Scientist: The target is a DUF3168 domain-containing protein from Bacteroides thetaiotaomicron. Its site is a largely helical surface, rich in charged residues and bordered by loops and strands.

The target sequence is MSHYEASKEIRGVLLDDASIMEAVGDNVFPLVADEGTEGDYITLQRDGFIQDTTKMGVARRDPYVYVCVVSADSQRSQDIAGLVVKALEGRYTDPEMEIRLEDDTEEYEAGKYIQVMKFLVRL

The starting antibody Fv is VH: QVQLVQSGAEVKKPGASVKVSCKASGYTFTNVALHWVRQAPGQGLEWMGRIYPVNGYTKYAPRLQDRVTMTRDTSTSTVYMELSSLRSEDTAVYYCARARYNMINYWGQGTTVTVSS VL: DVVMTQSPLSLPVTLGQPASISCKSSQSLDRYRGLNLFNWFQQRPGQSPRRLIYEVSNRSSGVPDRFSGSGSGTDFTLKISRVEAEDVGVYYCMQSDKTPFTFGQGTRLEIK

Structure prediction before any mutation:
Amino acid sequence: MSHYEASKEIRGVLLDDASIMEAVGDNVFPLVADEGTEGDYITLQRDGFIQDTTKMGVARRDPYVYVCVVSADSQRSQDIAGLVVKALEGRYTDPEMEIRLEDDTEEYEAGKYIQVMKFLVRL
Amino acid sequence: QVQLVQSGAEVKKPGASVKVSCKASGYTFTNVALHWVRQAPGQGLEWMGRIYPVNGYTKYAPRLQDRVTMTRDTSTSTVYMELSSLRSEDTAVYYCARARYNMINYWGQGTTVTVSS
Amino acid sequence: DVVMTQSPLSLPVTLGQPASISCKSSQSLDRYRGLNLFNWFQQRPGQSPRRLIYEVSNRSSGVPDRFSGSGSGTDFTLKISRVEAEDVGVYYCMQSDKTPFTFGQGTRLEIK
């Protein structure tokens, strides 16, 4: 799997997760939410990578995917972020990858609480 | 290999209910959503809804949400679709289907439900 | 609801000739770096549907390379480069980007 596809794979994992779908419905968007989205939502952005290099050249690039949970309610944003971490962390076989949370931060913008989670996708 | 095996054909009178089963095998039942799609004779396909077996969460098509109920039994790896207040226009083949990423890939064999007076 | 409109609804084709089926959605299905949840299904006479194409252009396992999908936004196309007798059936497009998920009306492909 190319590191350019990591956010697509993460969106697929979230769309398959029952707790996430119960919490936000189909409100899982690449980069920006659809116009007029109501309720809580999740956005995804690939940004950056860790590069593993051998004497044969670049062996792999392990991308970061930022997952943002957006809610008008602070506790709700934190609860959904917990569900996101539980849904994503672990090892996968189709495609083969490992997902690990490396950092998180909380932001507040335009009346919304935003949980920003930085995931490393090891390919 | 993924298999979805549905219950047999049913004949019902208007006003009755029907409950169709779909037994899944060949994968971890609780990890994948199951959908129901129906097809009236000579007509196209209509999505009825989906169920997540792990927790029973459902989403129904708005046209049917007052009459459709989807349930599951994790001990038998089986999903059920019940349609109440049957009408003649509910005569159709009912399919269960497995989807990954909301993209249906595997279909059951279909269950014919005939509603006639 | 997102309305999926197929054309033509009936498609008689000579064996060995190409075929093309159009599907238009009433709303854009574009996603920046996300899944484009648009699929094509084939239903042979008396059978359950089977998936031919997922995510606009990816062939499902076991689907011959004479089938190809393309499109973006609201306009999608299924092409068969050389129609064979086994291709007889009804073809459906489907979007699963927004609930309720919706299908096109179907295109019946027949050999003339």

Colleague: HC and LC mark the antibody's heavy and light chains, each numbered sequentially; unprefixed residues are the target's. All structures and binding changes here are computed, not measured.

Scientist: HC R50 forms a salt bridge with D26, and HC Y57 rests against M21 and E22. Are HC R50N and HC Y57N likely to reinforce the interaction?

Colleague: No, it is predicted to be badly undermined. No reliable pose emerges, but two short asparagines probably cannot replace a charge pair and an aromatic surface.

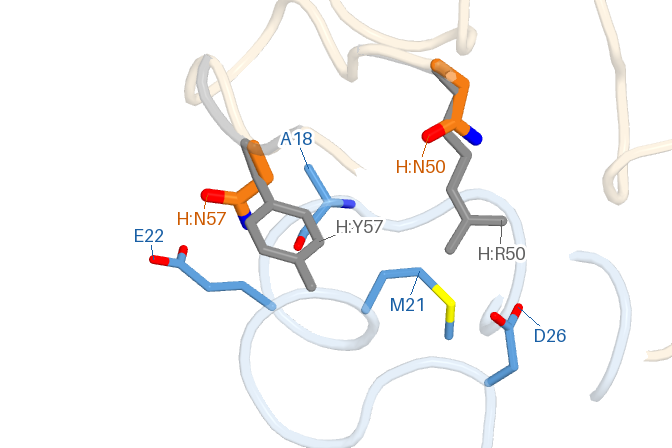
HC R50N and HC Y57N overlaid on the parent pose near A18, M21, E22 and D26, with old side chains gray, new ones orange and target residues blue. Only one of the repeated predictions is pictured each time, with dashes for its possible hydrogen bonds; the text counts only contacts that most of the models share.

Scientist: Would HC Y57M with LC K98Y be a step backward? That lysine only grazes D34.

Colleague: Yes, predicted binding worsens. The new contacts are uncertain, though flexible methionine may cover M21 and E22 less well than a ring.

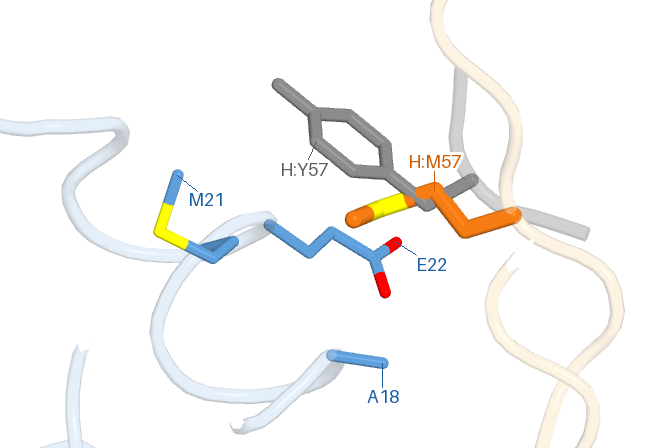
HC Y57M near A18, M21 and E22.

Scientist: HC V54 brushes A18, and LC Y32 lies against L31. Do HC V54F and LC Y32M give a stronger binder, a weaker one, or no change?

Colleague: A much weaker predicted binder, with no dependable structure. Crowding near A18 or lost aromatic packing at L31 could be responsible.

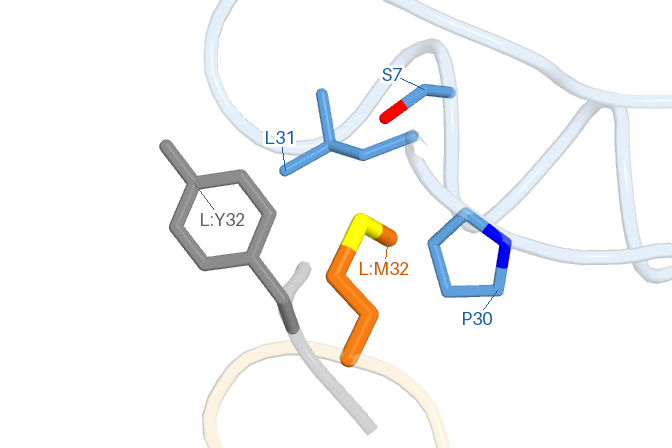
LC Y32M near S7, P30 and L31.

Scientist: HC N55 hydrogen-bonds to E22, while LC L35 touches K8 and has a backbone hydrogen bond with R11. Assess whether HC V54Y, HC N55D and LC L35R damage binding.

Colleague: They do; modelled binding suffers greatly. The pose is unresolved, but aspartate near E22 and arginine near K8 would both bring like charges together.

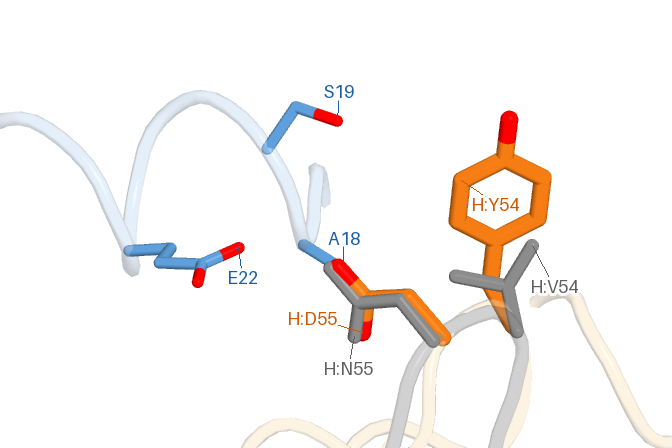
HC N55D and HC V54Y overlaid on the parent pose near A18, S19 and E22.

Scientist: HC Y101 covers G12 and D16, bonding to the latter through its backbone, and LC R33 sits near the similarly charged R46. Might HC Y101L with LC R33I reinforce binding?

Colleague: No, it is expected to weaken, and the geometry is unclear. Losing the ring may outweigh any relief from repulsion.

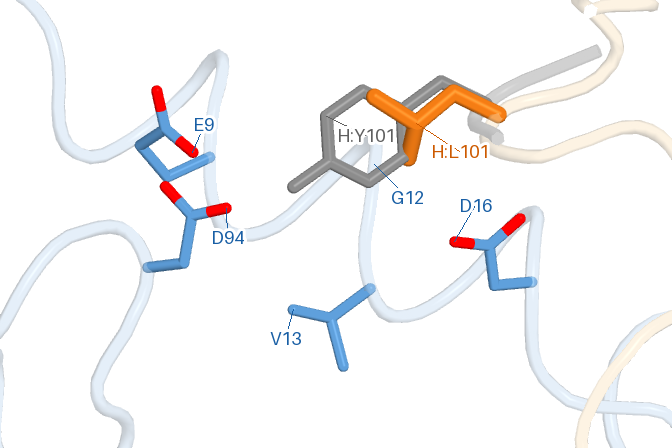
HC Y101L near E9, G12, V13 and D16.

Scientist: HC N102 hydrogen-bonds to D26, HC N105 has no lasting contact, and LC Y32 meets L31. Would HC N102G, HC N105D and LC Y32D be a setback?

Colleague: Yes, predicted binding worsens sharply, leaving no trustworthy pose. Removing a hydrogen-bonding amide and an aromatic ring together is a plausible cause.

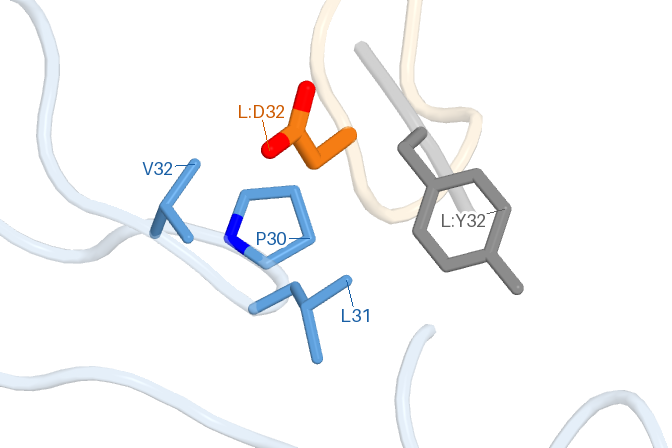
LC Y32D overlaid on the parent pose near P30, L31 and V32.

Scientist: HC V32 makes no consistent target contact. Where does HC V32L fall: stronger, weaker or unchanged?

Colleague: Much stronger, by prediction, and this design becomes the parent sequence. Leucine packs against D16, as HC Y52 now does, and HC Y101 gains packing with E9. The longer side chain probably fills a gap and settles the neighboring loops.

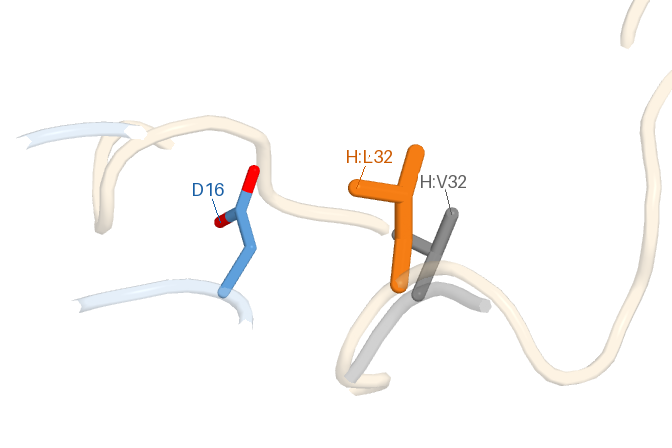
HC V32L beside D16.

Scientist: HC N31 skims D16, LC G34 skims K8 and P30, and HC Y101 hydrogen-bonds to E9. Do HC N31S, HC Y101F and LC G34D damage binding?

Colleague: They do; computed binding suffers. Phenylalanine keeps the G12 and D16 contacts but loses E9, while serine only brushes D16 and aspartate K8. The missing hydroxyl is a likely cause, though it isn't isolated.

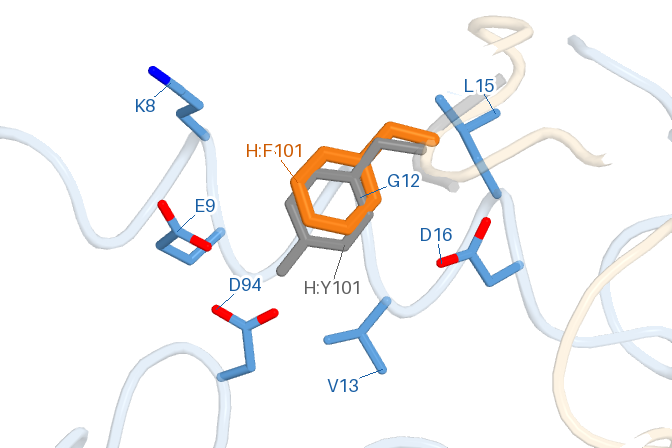
HC Y101F near E9, G12, D16 and D94.

Scientist: HC Y52 bonds to the L15 backbone and lies against D16, A18 and M21. HC N55 bonds to E22. LC R31 pairs with D34 and touches F29 and P30, close to R11. Are HC Y52A, HC N55V and LC R31W likely to strengthen the interaction?

Colleague: No, the prediction has it severely undermined. No pose is convincing, but these replacements presumably forfeit the polar side-chain contacts, and alanine leaves little to pack.

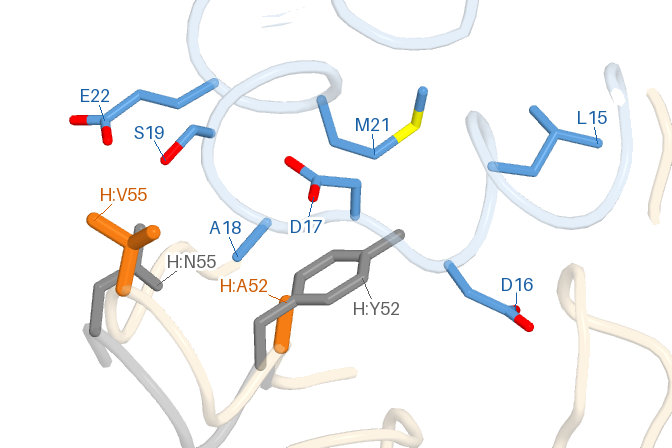
HC Y52A and HC N55V overlaid on the parent pose near L15, D16, A18, M21 and E22.

Scientist: LC E55 lies against K8 in a salt bridge. Would LC E55Q be a step backward?

Colleague: Yes, modelled binding worsens. Glutamine hardly reaches K8, and HC Y52 loses its D16 packing. Since the size is nearly unchanged, the charge probably matters.

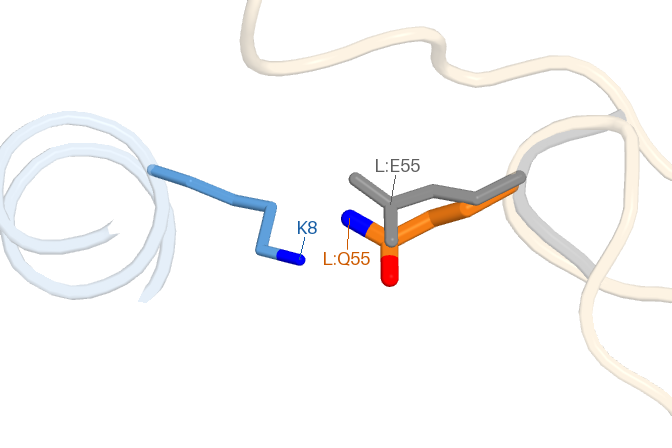
LC E55Q beside K8.

Scientist: HC Y57 covers M21 and E22, HC N102 bonds to D26, and LC R31 pairs with D34 near R11. Sort a design carrying HC Y57F, HC N102Q and LC R31D: stronger, weaker or unchanged?

Colleague: A stronger predicted binder, so all three mutations enter the parent sequence. Phenylalanine keeps the packing, glutamine meets L15, and aspartate touches P30. HC Y101 gains V13, and LC T99 hydrogen-bonds to D26. Lost are the LC R31 and HC R50 salt bridges, the HC N55 hydrogen bond and the LC E55 packing. Removing repulsion with R11 may help offset this, but no single mutation can take the credit.

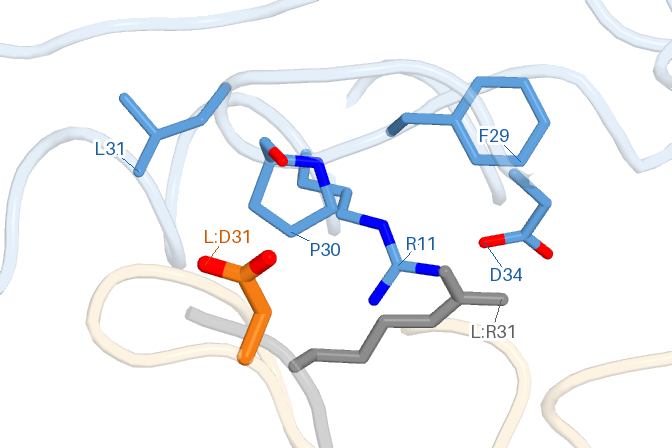
LC R31D near R11, F29, P30 and D34.

Scientist: LC L37 lightly contacts R11 and L15, and LC D97 forms a salt bridge with R11. Assess whether LC L37Q and LC D97F harm binding.

Colleague: They do; predicted binding suffers. Glutamine hydrogen-bonds to R11, while phenylalanine merely grazes D26 and D34. HC Y101 trades V13 packing for D16, and HC Q102 bonds to the L15 backbone. These gains apparently cannot replace the salt bridge.

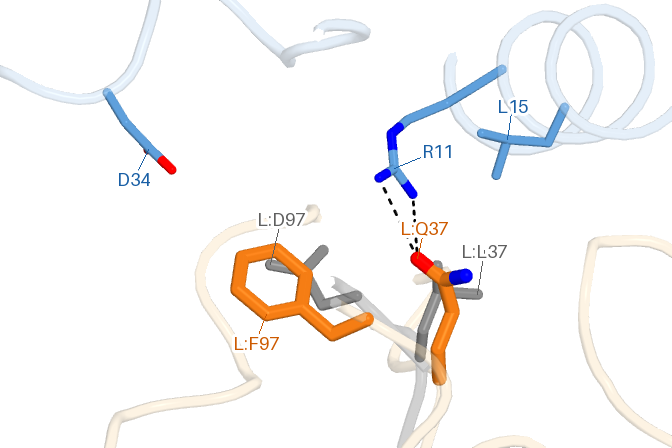
LC D97F and LC L37Q near R11, L15 and D34.

Scientist: HC Y52 and HC F57 together contact L15, D16, A18, M21 and E22. Might HC Y52S and HC F57R reinforce the interaction?

Colleague: No, it is expected to be greatly undermined. The arrangement is uncertain, but removing both rings probably strips away much of that packing.

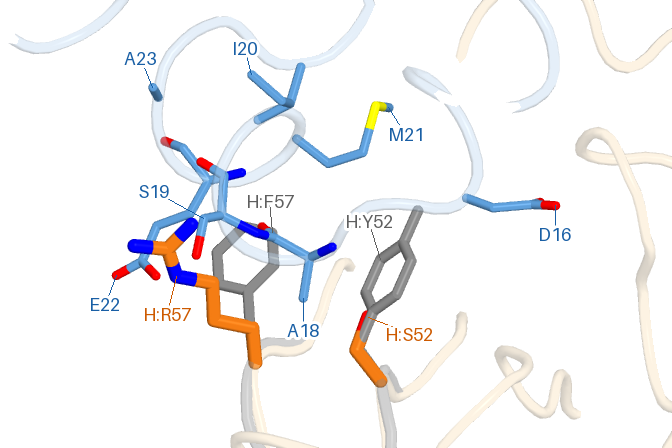
HC F57R and HC Y52S overlaid on the parent pose near D16, A18, M21 and E22.

Scientist: HC F57 rests on M21 and E22, while LC R33 touches L31 and has a backbone hydrogen bond with S7. Would HC F57Y with LC R33L be a step backward?

Colleague: No, a predicted step forward, and both are kept. Tyrosine adds a hydrogen bond to D26. Leucine nestles among S7, R11, P30 and L44, bonding backbone to backbone with K8. HC R50 regains D26 as LC T99 releases it, and HC N55 regains E22 and touches A18. The hydroxyl and the nonpolar packing may both contribute.

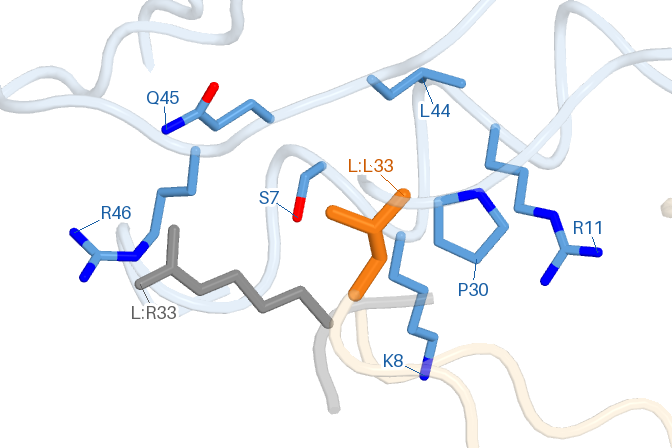
LC R33L near S7, K8, R11, P30, L44 and R46.

Scientist: Which design is best overall?

Colleague: That one, predicted to bind far better than the start. It carries HC V32L, HC N102Q, LC R31D and LC R33L.

Its sequence is VH: QVQLVQSGAEVKKPGASVKVSCKASGYTFTNLALHWVRQAPGQGLEWMGRIYPVNGYTKYAPRLQDRVTMTRDTSTSTVYMELSSLRSEDTAVYYCARARYQMINYWGQGTTVTVSS VL: DVVMTQSPLSLPVTLGQPASISCKSSQSLDDYLGLNLFNWFQQRPGQSPRRLIYEVSNRSSGVPDRFSGSGSGTDFTLKISRVEAEDVGVYYCMQSDKTPFTFGQGTRLEIK

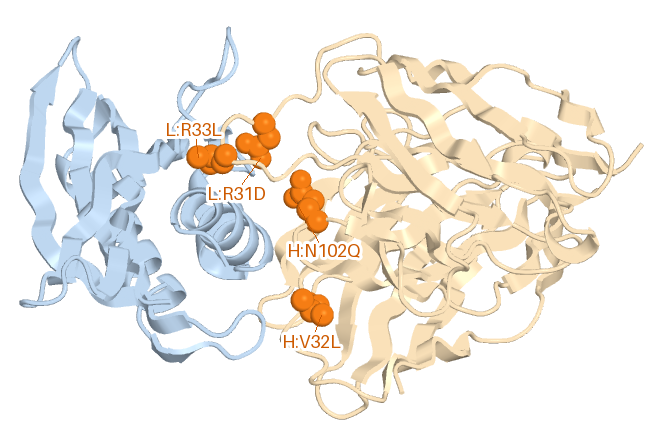
The final complex, with the target pale blue, the binder pale orange and side chains differing from the start as orange spheres.

Scientist: What does this target want from a binder?

Colleague: The predictions favor aromatic rings along the helical surface, with HC Y52, HC Y57 and HC Y101 each combining packing and hydrogen bonding. HC L32 reaches D16 and HC Q102 meets L15, while HC R50 and HC N55 engage the acidic D26 and E22.

Around the basic K8 and R11, they favor the acids LC E55, LC D31 and LC D97, with packing from LC Y32, LC L33 and LC L35, while LC K98 pairs with D34. They argue against replacing the rings with nonaromatic side chains, neutralizing the acidic partners of K8 and R11, or placing like charges together. Only the preferences for HC L32 and LC E55 rest on single mutations; the rest are inferred from combinations and modelled contacts.